# Side-chain changes in a minibinder against a LytTr domain protein

A phenylalanine on a β-strand marks the site studied here, on a LytTr DNA-binding domain-containing protein from Sphingobacteriaceae. The starting design, a 92-residue minibinder, pairs its third strand with this residue's backbone and rests its second helix against it. Every structure and binding effect described here is predicted by computation, and none is measured.

Target sequence: MKIRKDMNALIIAQEISESRNQETMRGTENHIFIRDTNVIRRLKLDDILFAEAMGDYVKLHTQEKLYAIHTKLKTVEERLPSCSFLRIHRSYIVALNKIDTFQGGSLQIGSRFLPVSDTYKKILNVRMNIL

Starting design: MTVKEKLEYIIEKLEEKFKELAGNDEAYKFSVEAENHDTGAEIRIYISKEGVEASAVVESSDFDYLLKESLLKTKKAFNYVKRKYEERLAKQ

Backbone model:
């Protein structure tokens, strides 16, 4: 939808730039790239179970192995698609389609029982599509 | 009690709970770590039996809650390992 002519040209350019940036940030992609030591490695988003902050690193727990990347959990949160991943604790981001159970402030993904902070419990319940 | 003493007490109670759950089955392994943070204390629980494993993390600034929840998570992790191990045997 167009807004207005001269002011619209400036506004339209900003809106186009923001939309292009969203597409460039791979909102439709099924993978991300990580810096794994000296290698840039592609990871399928569907392989990621959860992310765990540990010191200066974020551990990406996947179906097959653990990747430690030198970054902040907030950066990982910004890069992972919010439709598929949710922060549940200051130290944890989980893949919603990998959650097995949620009970008493504890979330299970496979063999891992992870804490859910009170501030995240309400949004987690909304996002889990509970019948 | 000091924070250190409270955490050591929790660890002792978790070890007692594990021994109760595992009984005489020496194939079960147990490890627990406790660490104090600015936002509260953290307990990490690891249980395994012959390649089947589970872990839990509990964090709270409330030591009574930390104890209660850590005991519950020790039982949950143990039961997960037991169930998965038995399922593996049934498939053989």
């Amino acid at each position: 939808m167009k807004i207005r002519k001269d002011m619209n040209a400036l506004i339209i350019a900003q809106e186009i730039s923001e939309s292009r940036n969203q597409e460039t940030m791979r909102g439709t992609e099924n993978h991300i790239f990580i810096r794994d030591t000296n290698v840039i490695r592609r990871l399928k988003l569907d392989d990621i179970l959860f992310a765990e902050a540990m010191g200066d690193y974020v551990k990406l727990h996947t179906q097959e192995k653990l990747y430690a990347i030198h970054t902040k959990l907030k950066t990982v949160e910004e890069r992972l698609p919010s439709c598929s991943f949710l922060r549940i604790h200051r130290s944890y981001i989980v893949a919603l389609n990998k959650i097995d159970t949620f009970q008493g402030g504890s979330l299970q993904i496979g063999s891992r029982f992870l804490p859910v902070s009170d501030t995240y419990k309400k949004i987690l319940n909304v996002r889990m599509n509970i019948l | 009690m000091t924070v250190k003493e409270k955490l050591e007490y929790i660890i002792e109670k978790l070890e007692e709970k594990f021994k109760e759950l595992a009984g005489n089955d020496e194939a079960y392994k147990f490890s627990v770590e406790a660490e104090n943070h600015d936002t509260g204390a953290e307990i990490r629980i690891y249980i395994s039996k012959e390649g089947v494993e589970a872990s839990a993390v509990v964090e709270s600034s409330d030591f009574d809650y930390l104890l209660k929840e850590s005991l519950l998570k020790t039982k949950k992790a143990f039961n997960y390992v037991k169930r998965k191990y038995e399922e593996r045997l049934a498939k053989q």

Each candidate makes one change to the working design, meaning the best design so far, and is compared with it.

## 1. Ala56Met

Binder Ala56, on strand 3, only grazes the target's phenylalanine, Phe113. With methionine here, the candidate ranks far lower. No reliable pose emerges, which suggests that the long side chain has no room beside the paired strands.

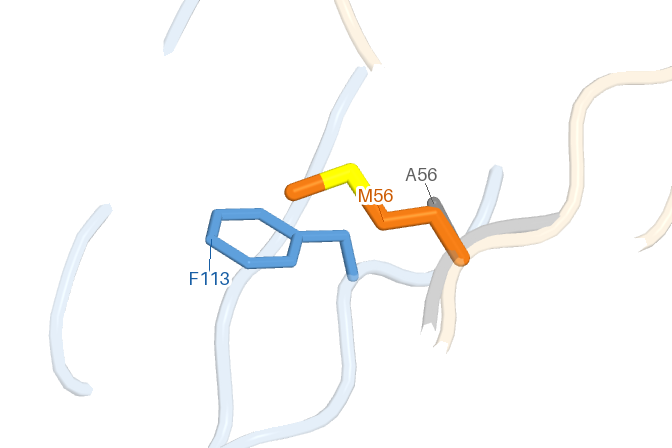
Ala56Met laid onto the earlier pose near target Phe113, with the old side chain gray, the new one orange and the target blue. In every panel, a dashed line is a polar contact in that particular model; the text counts only contacts that most of the models share.

## 2. Lys76Arg

Lys76, on binder helix 2, lies against target Phe113. Substituting arginine leaves predicted affinity about the same. The arginine keeps that contact, reaches target Gln103 and hydrogen-bonds to Thr101, but these additions bring no clear benefit, and lysine stays.

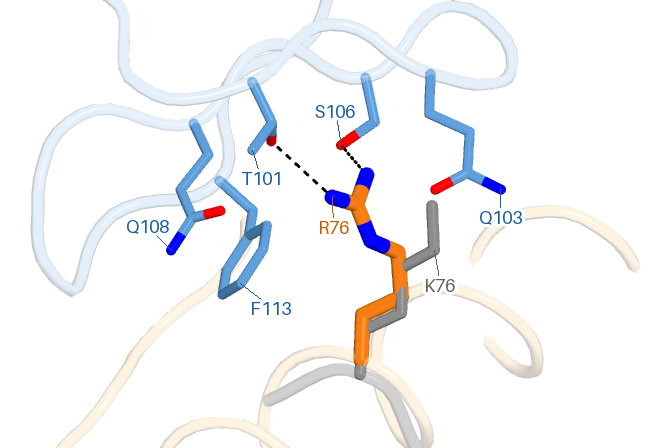
Lys76Arg with target Thr101, Gln103, Ser106, Gln108 and Phe113.

## 3. Ser55Glu

Binder Ser55 pairs its strand 3 backbone with target Ser111 and Phe113 and hydrogen-bonds to Arg112. The glutamate candidate scores level with the working design and is set aside. The pairing survives and a salt bridge to Arg112 forms, but the pose shifts and binder Ala54 leaves Ser111, perhaps cancelling the gain.

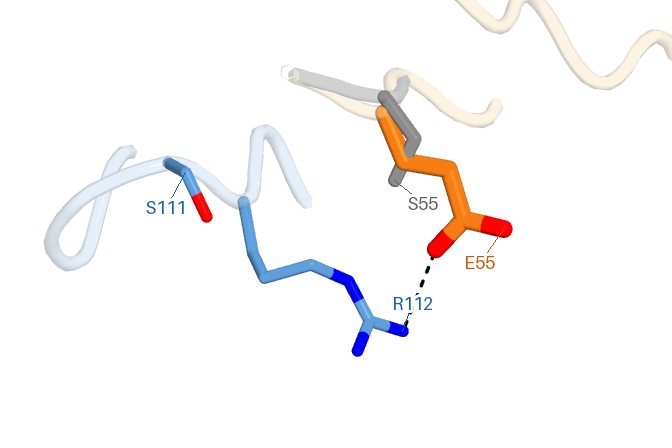
Ser55Glu with target Ser111 and Arg112, the old binder laid onto the new pose.

## 4. Ala56Leu

Leucine replaces binder Ala56, with its faint contact to target Phe113. This candidate is predicted to bind far worse and cannot be placed with confidence. As with methionine, bulk is the likely cause: a hydrophobic group helps beside an aromatic ring only if it fits.

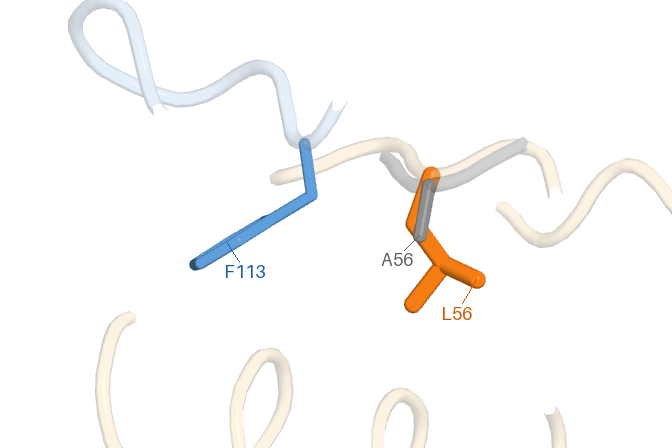
Ala56Leu laid onto the earlier pose, beside target Phe113.

## 5. Val57Met

On strand 3, binder Val57 bonds to the backbone of target Phe113 and rests on Pro115. Methionine makes little difference to the ranking, so valine remains. Both contacts persist, the longer side chain reaches target Tyr92, and binder Ala77 meets Phe113. Why this extra packing does not help is unclear.

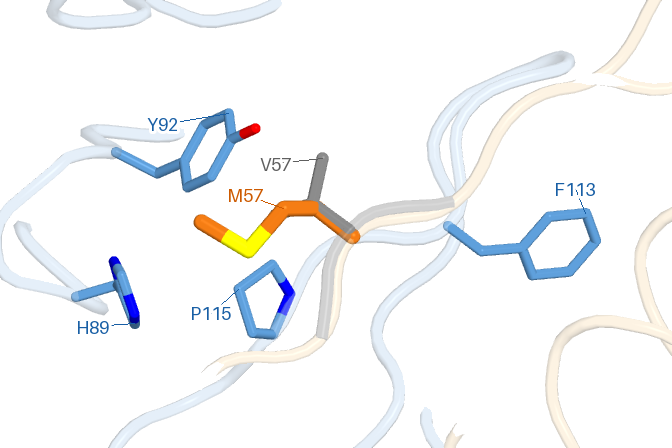
Val57Met with target His89, Tyr92, Phe113 and Pro115, the old binder laid onto the new pose.

## 6. Glu69Arg

This change reverses the charge of binder Glu69, a helix 2 residue that brushes target Gly104. The modelled interaction gets weaker. Arginine hydrogen-bonds to the Gly104 backbone, but binder Lys73 and Lys76 lose their packing against target Ser106 and Phe113, respectively. Those losses along the helix appear to outweigh the new bond.

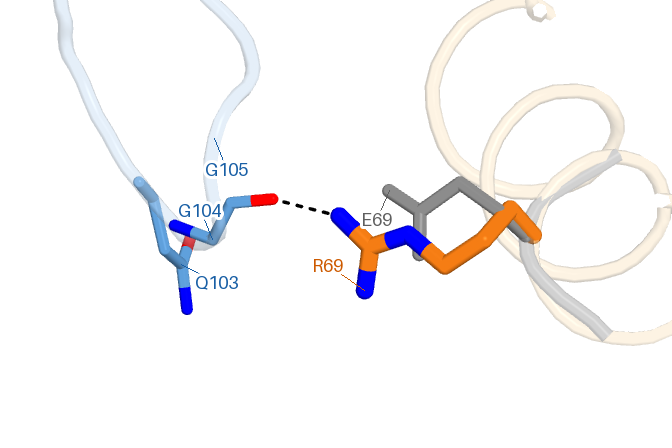
Glu69Arg with target Gln103, Gly104 and Gly105.

## 7. Tyr80Lys

Binder Tyr80, further along helix 2, covers target Gly110, Ser111 and Phe113. Predicted affinity falls sharply when it becomes lysine, and no dependable pose is found. A flexible, charged chain is probably a poor substitute for a broad ring on this surface.

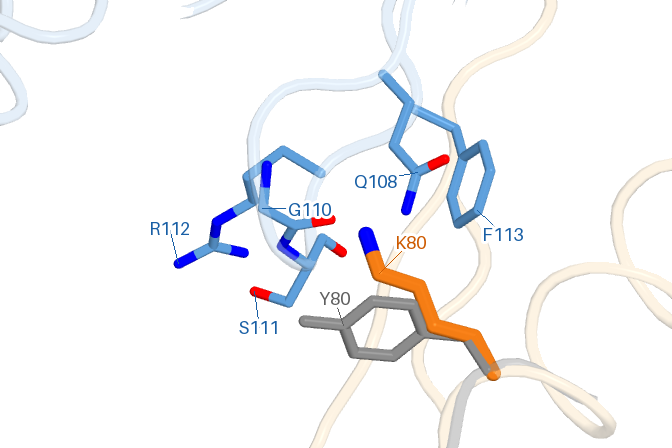
Tyr80Lys laid onto the earlier pose, with target Gln108 and Gly110 through Phe113.

## 8. Lys73Gln

Lys73, on binder helix 2, leans on target Ser106. With glutamine in its place, the candidate ranks higher and becomes the working design. Gln73 keeps the contact while the pose shifts: binder Glu69 now hydrogen-bonds to target Ser106 and the Gly105 backbone, and binder Lys76 meets target Gln103. The shorter, neutral side chain may let the helix settle more favorably against this turn of the target.

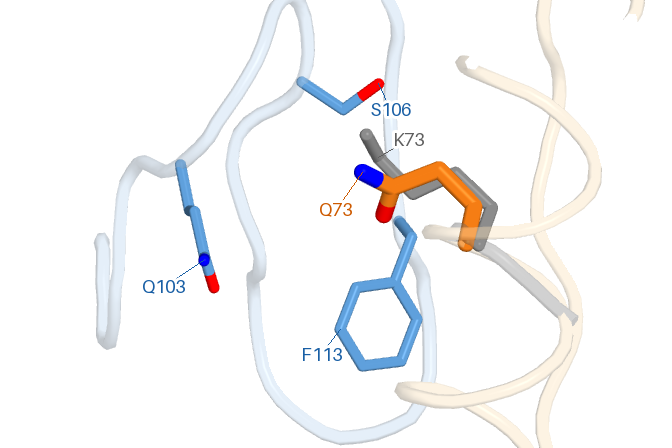
Lys73Gln with target Gln103, Ser106 and Phe113, the old binder laid onto the new pose.

## 9. Ala56Thr

In the new working design, binder Ala56 sits directly against target Phe113. The threonine candidate scores far below that design. Threonine still touches Phe113, while binder Lys76 gains a bond to the target Gln103 backbone and binder Glu69 loses its bond to Ser106. This exchange hardly explains so large a drop, although all three replacements of Ala56 are consistent with a tight space.

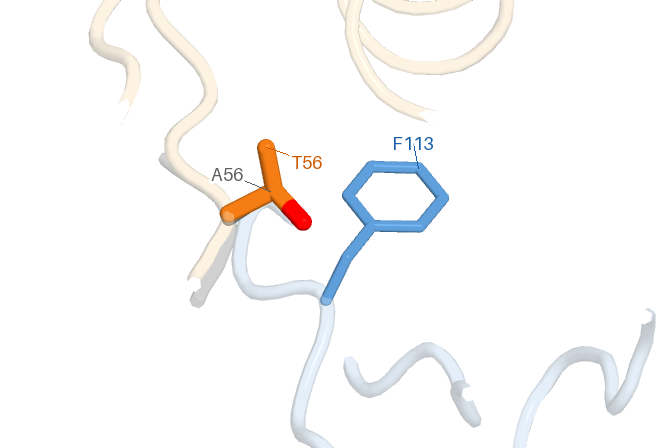
Ala56Thr beside target Phe113.

## 10. Ile11Leu

Binder Ile11, on helix 1, has no lasting contact with the target. Exchanging it for leucine leaves the ranking essentially unchanged, and isoleucine is retained. Leucine makes no steady contact either, so this conservative swap probably leaves the interface alone.

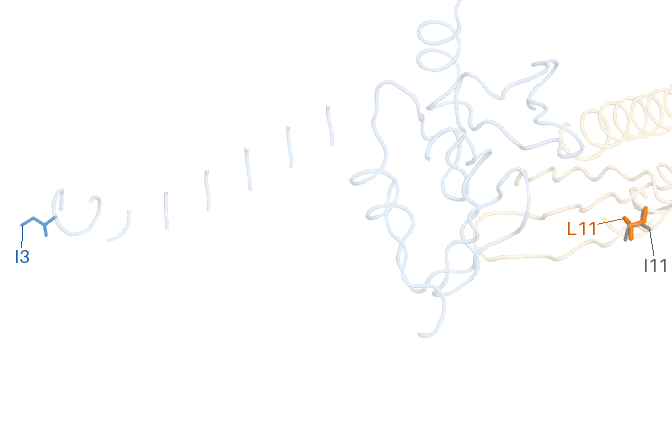
Ile11Leu with target Ile3.

## 11. Glu59Asn

From strand 3, binder Glu59 hydrogen-bonds to target His89 and forms a salt bridge with Arg90. The asparagine version is predicted to bind worse. It touches His89 and hydrogen-bonds to Arg90, but a neutral amide cannot supply the charge pairing, a likely cause of the decline. The pose also shifts: binder Gln73 gains a bond to target Ser106, while binder Ala56 leaves Phe113 and binder Glu69 loses its bonds to Gly105 and Ser106.

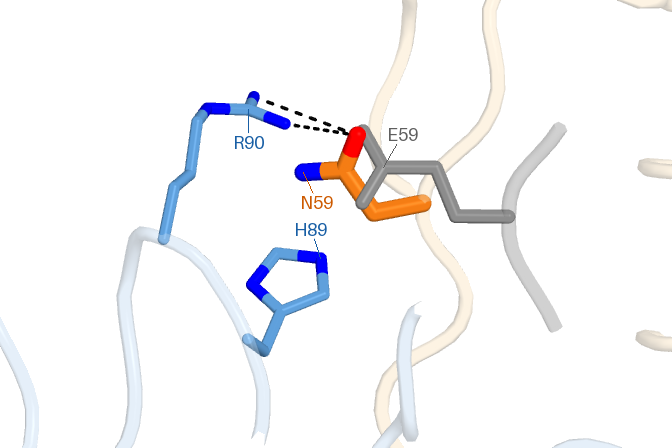
Glu59Asn with target His89 and Arg90.

## 12. Tyr80Leu

Leucine takes the place of binder Tyr80 over target Gly110, Ser111 and Phe113. The candidate ranks lower. Leucine keeps the latter two contacts but misses Gly110. In the shifted pose, binder Glu69 loses its hydrogen bonds, and binder Gln73 trades packing for a hydrogen bond at target Ser106. Together with the lysine result, this suggests that the ring's breadth matters.

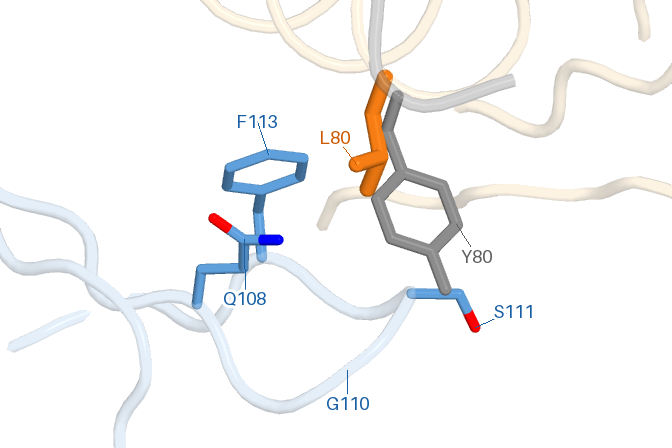
Tyr80Leu with target Gln108, Gly110, Ser111 and Phe113.

## 13. Val32Leu

Val32, on binder strand 1, makes no stable contact with the target. With leucine, the modelled interaction is about as strong as before, and the change is not kept. The pose moves and Leu32 forms a backbone hydrogen bond with target Lys5, which apparently adds little.

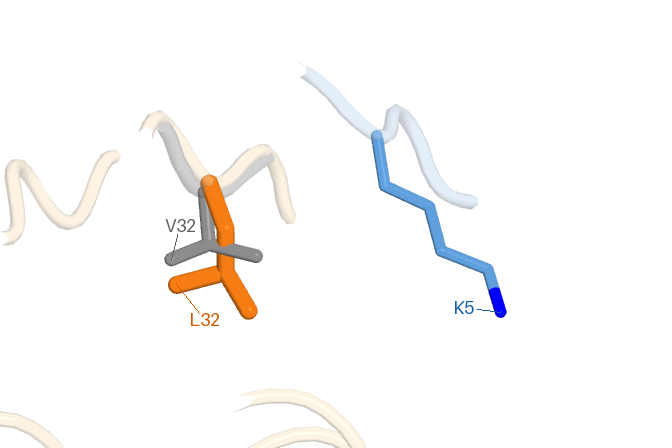
Val32Leu with target Lys5, the old binder laid onto the new pose.

## 14. Ala54Asn

Binder Ala54, on strand 3, nestles against target Ser111. Asparagine makes predicted affinity fall steeply, and the complex has no trustworthy pose. A larger, polar group may crowd Ser111 and disturb the neighboring strand pairing.

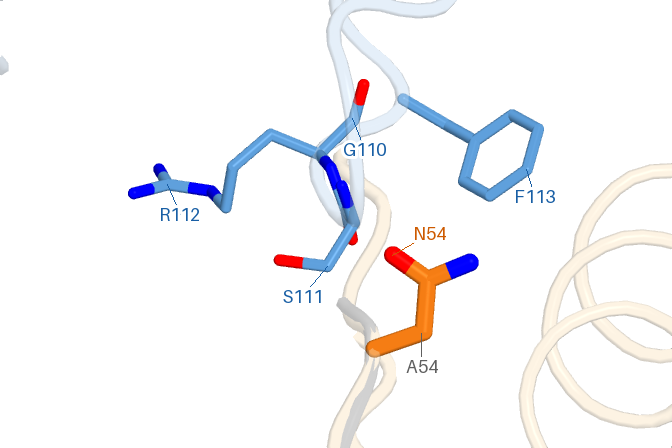
Ala54Asn laid onto the earlier pose, with target Gly110 through Phe113.

## 15. Lys76Arg

Arginine again replaces binder Lys76, which now touches target Gln103 as well as Phe113. The candidate is predicted to bind far better and becomes the working design. Arg76 keeps both contacts and hydrogen-bonds to target Thr101 and the backbones of Gln103 and Ser106, a network suited to the several donors of a guanidinium group. Those backbone bonds are absent in candidate 2, so the pose that accompanies Gln73 probably brings them within reach.

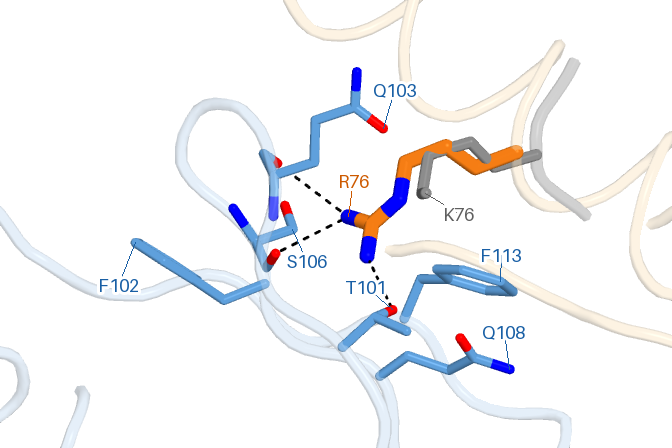
Lys76Arg with target Thr101, Phe102, Gln103, Ser106, Gln108 and Phe113.

## 16. Arg44Asp

Binder Arg44, on strand 2, forms a salt bridge with target Glu52 in the starting design, but now only skims Glu52 and Tyr92. The aspartate candidate ranks about the same, and arginine stays. Aspartate holds no steady contact, suggesting that this position contributes little in the current pose.

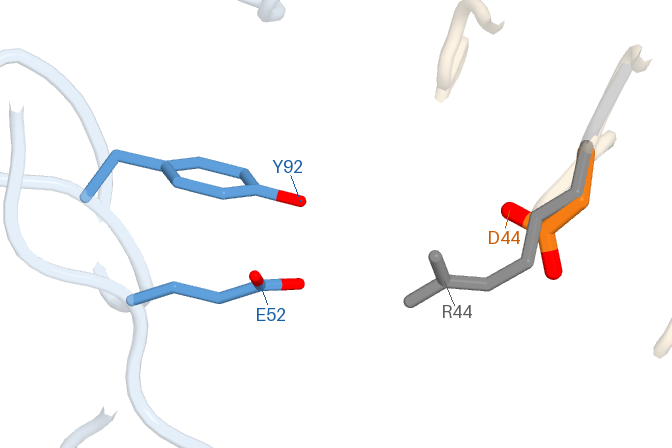
Arg44Asp with target Glu52 and Tyr92.

## The final design and what the target favors

The best design overall is candidate 15, which carries Lys73Gln and Lys76Arg. It ranks far higher than the starting design, and its interface is predicted with confidence.

Final design: MTVKEKLEYIIEKLEEKFKELAGNDEAYKFSVEAENHDTGAEIRIYISKEGVEASAVVESSDFDYLLKESLLQTKRAFNYVKRKYEERLAKQ

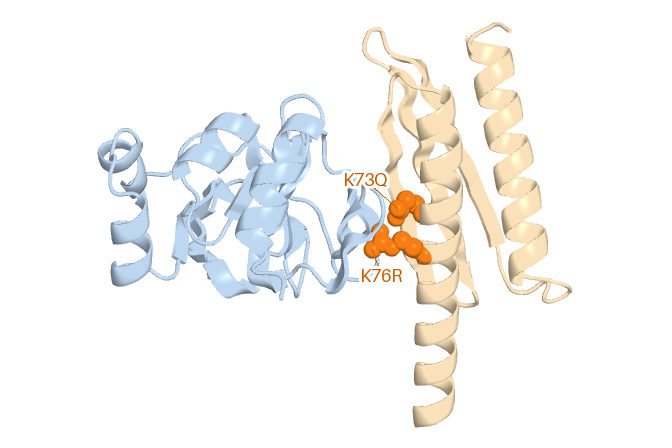
The final complex, with the target pale blue, the binder pale orange and the changed side chains, Gln73 and Arg76, as orange spheres.

The predictions favor a binder strand that pairs with target Ser111 and Phe113 through the backbone of positions 55 and 57. These positions tolerate the longer side chains tried, glutamate and methionine respectively. Their neighbors at 54 and 56 are best left as alanine, since every larger replacement tried ranks far lower. At 59, glutamate is favored over asparagine opposite target His89 and Arg90.

On helix 2, the models favor a broad aromatic ring at 80, covering target Gly110, Ser111 and Phe113, and polar side chains facing the target from Thr101 to Ser106: glutamate at 69, neutral glutamine at 73 and arginine at 76. Arginine's advantage appears only with Gln73 present, so a change that is neutral in one setting can merit another test after the pose moves.

The changes tried at binder positions 11, 32 and 44 make little predicted difference. What the predictions disfavor is added bulk at 54 or 56, loss of the carboxylate at 59, charge reversal at 69 and removal of the ring at 80.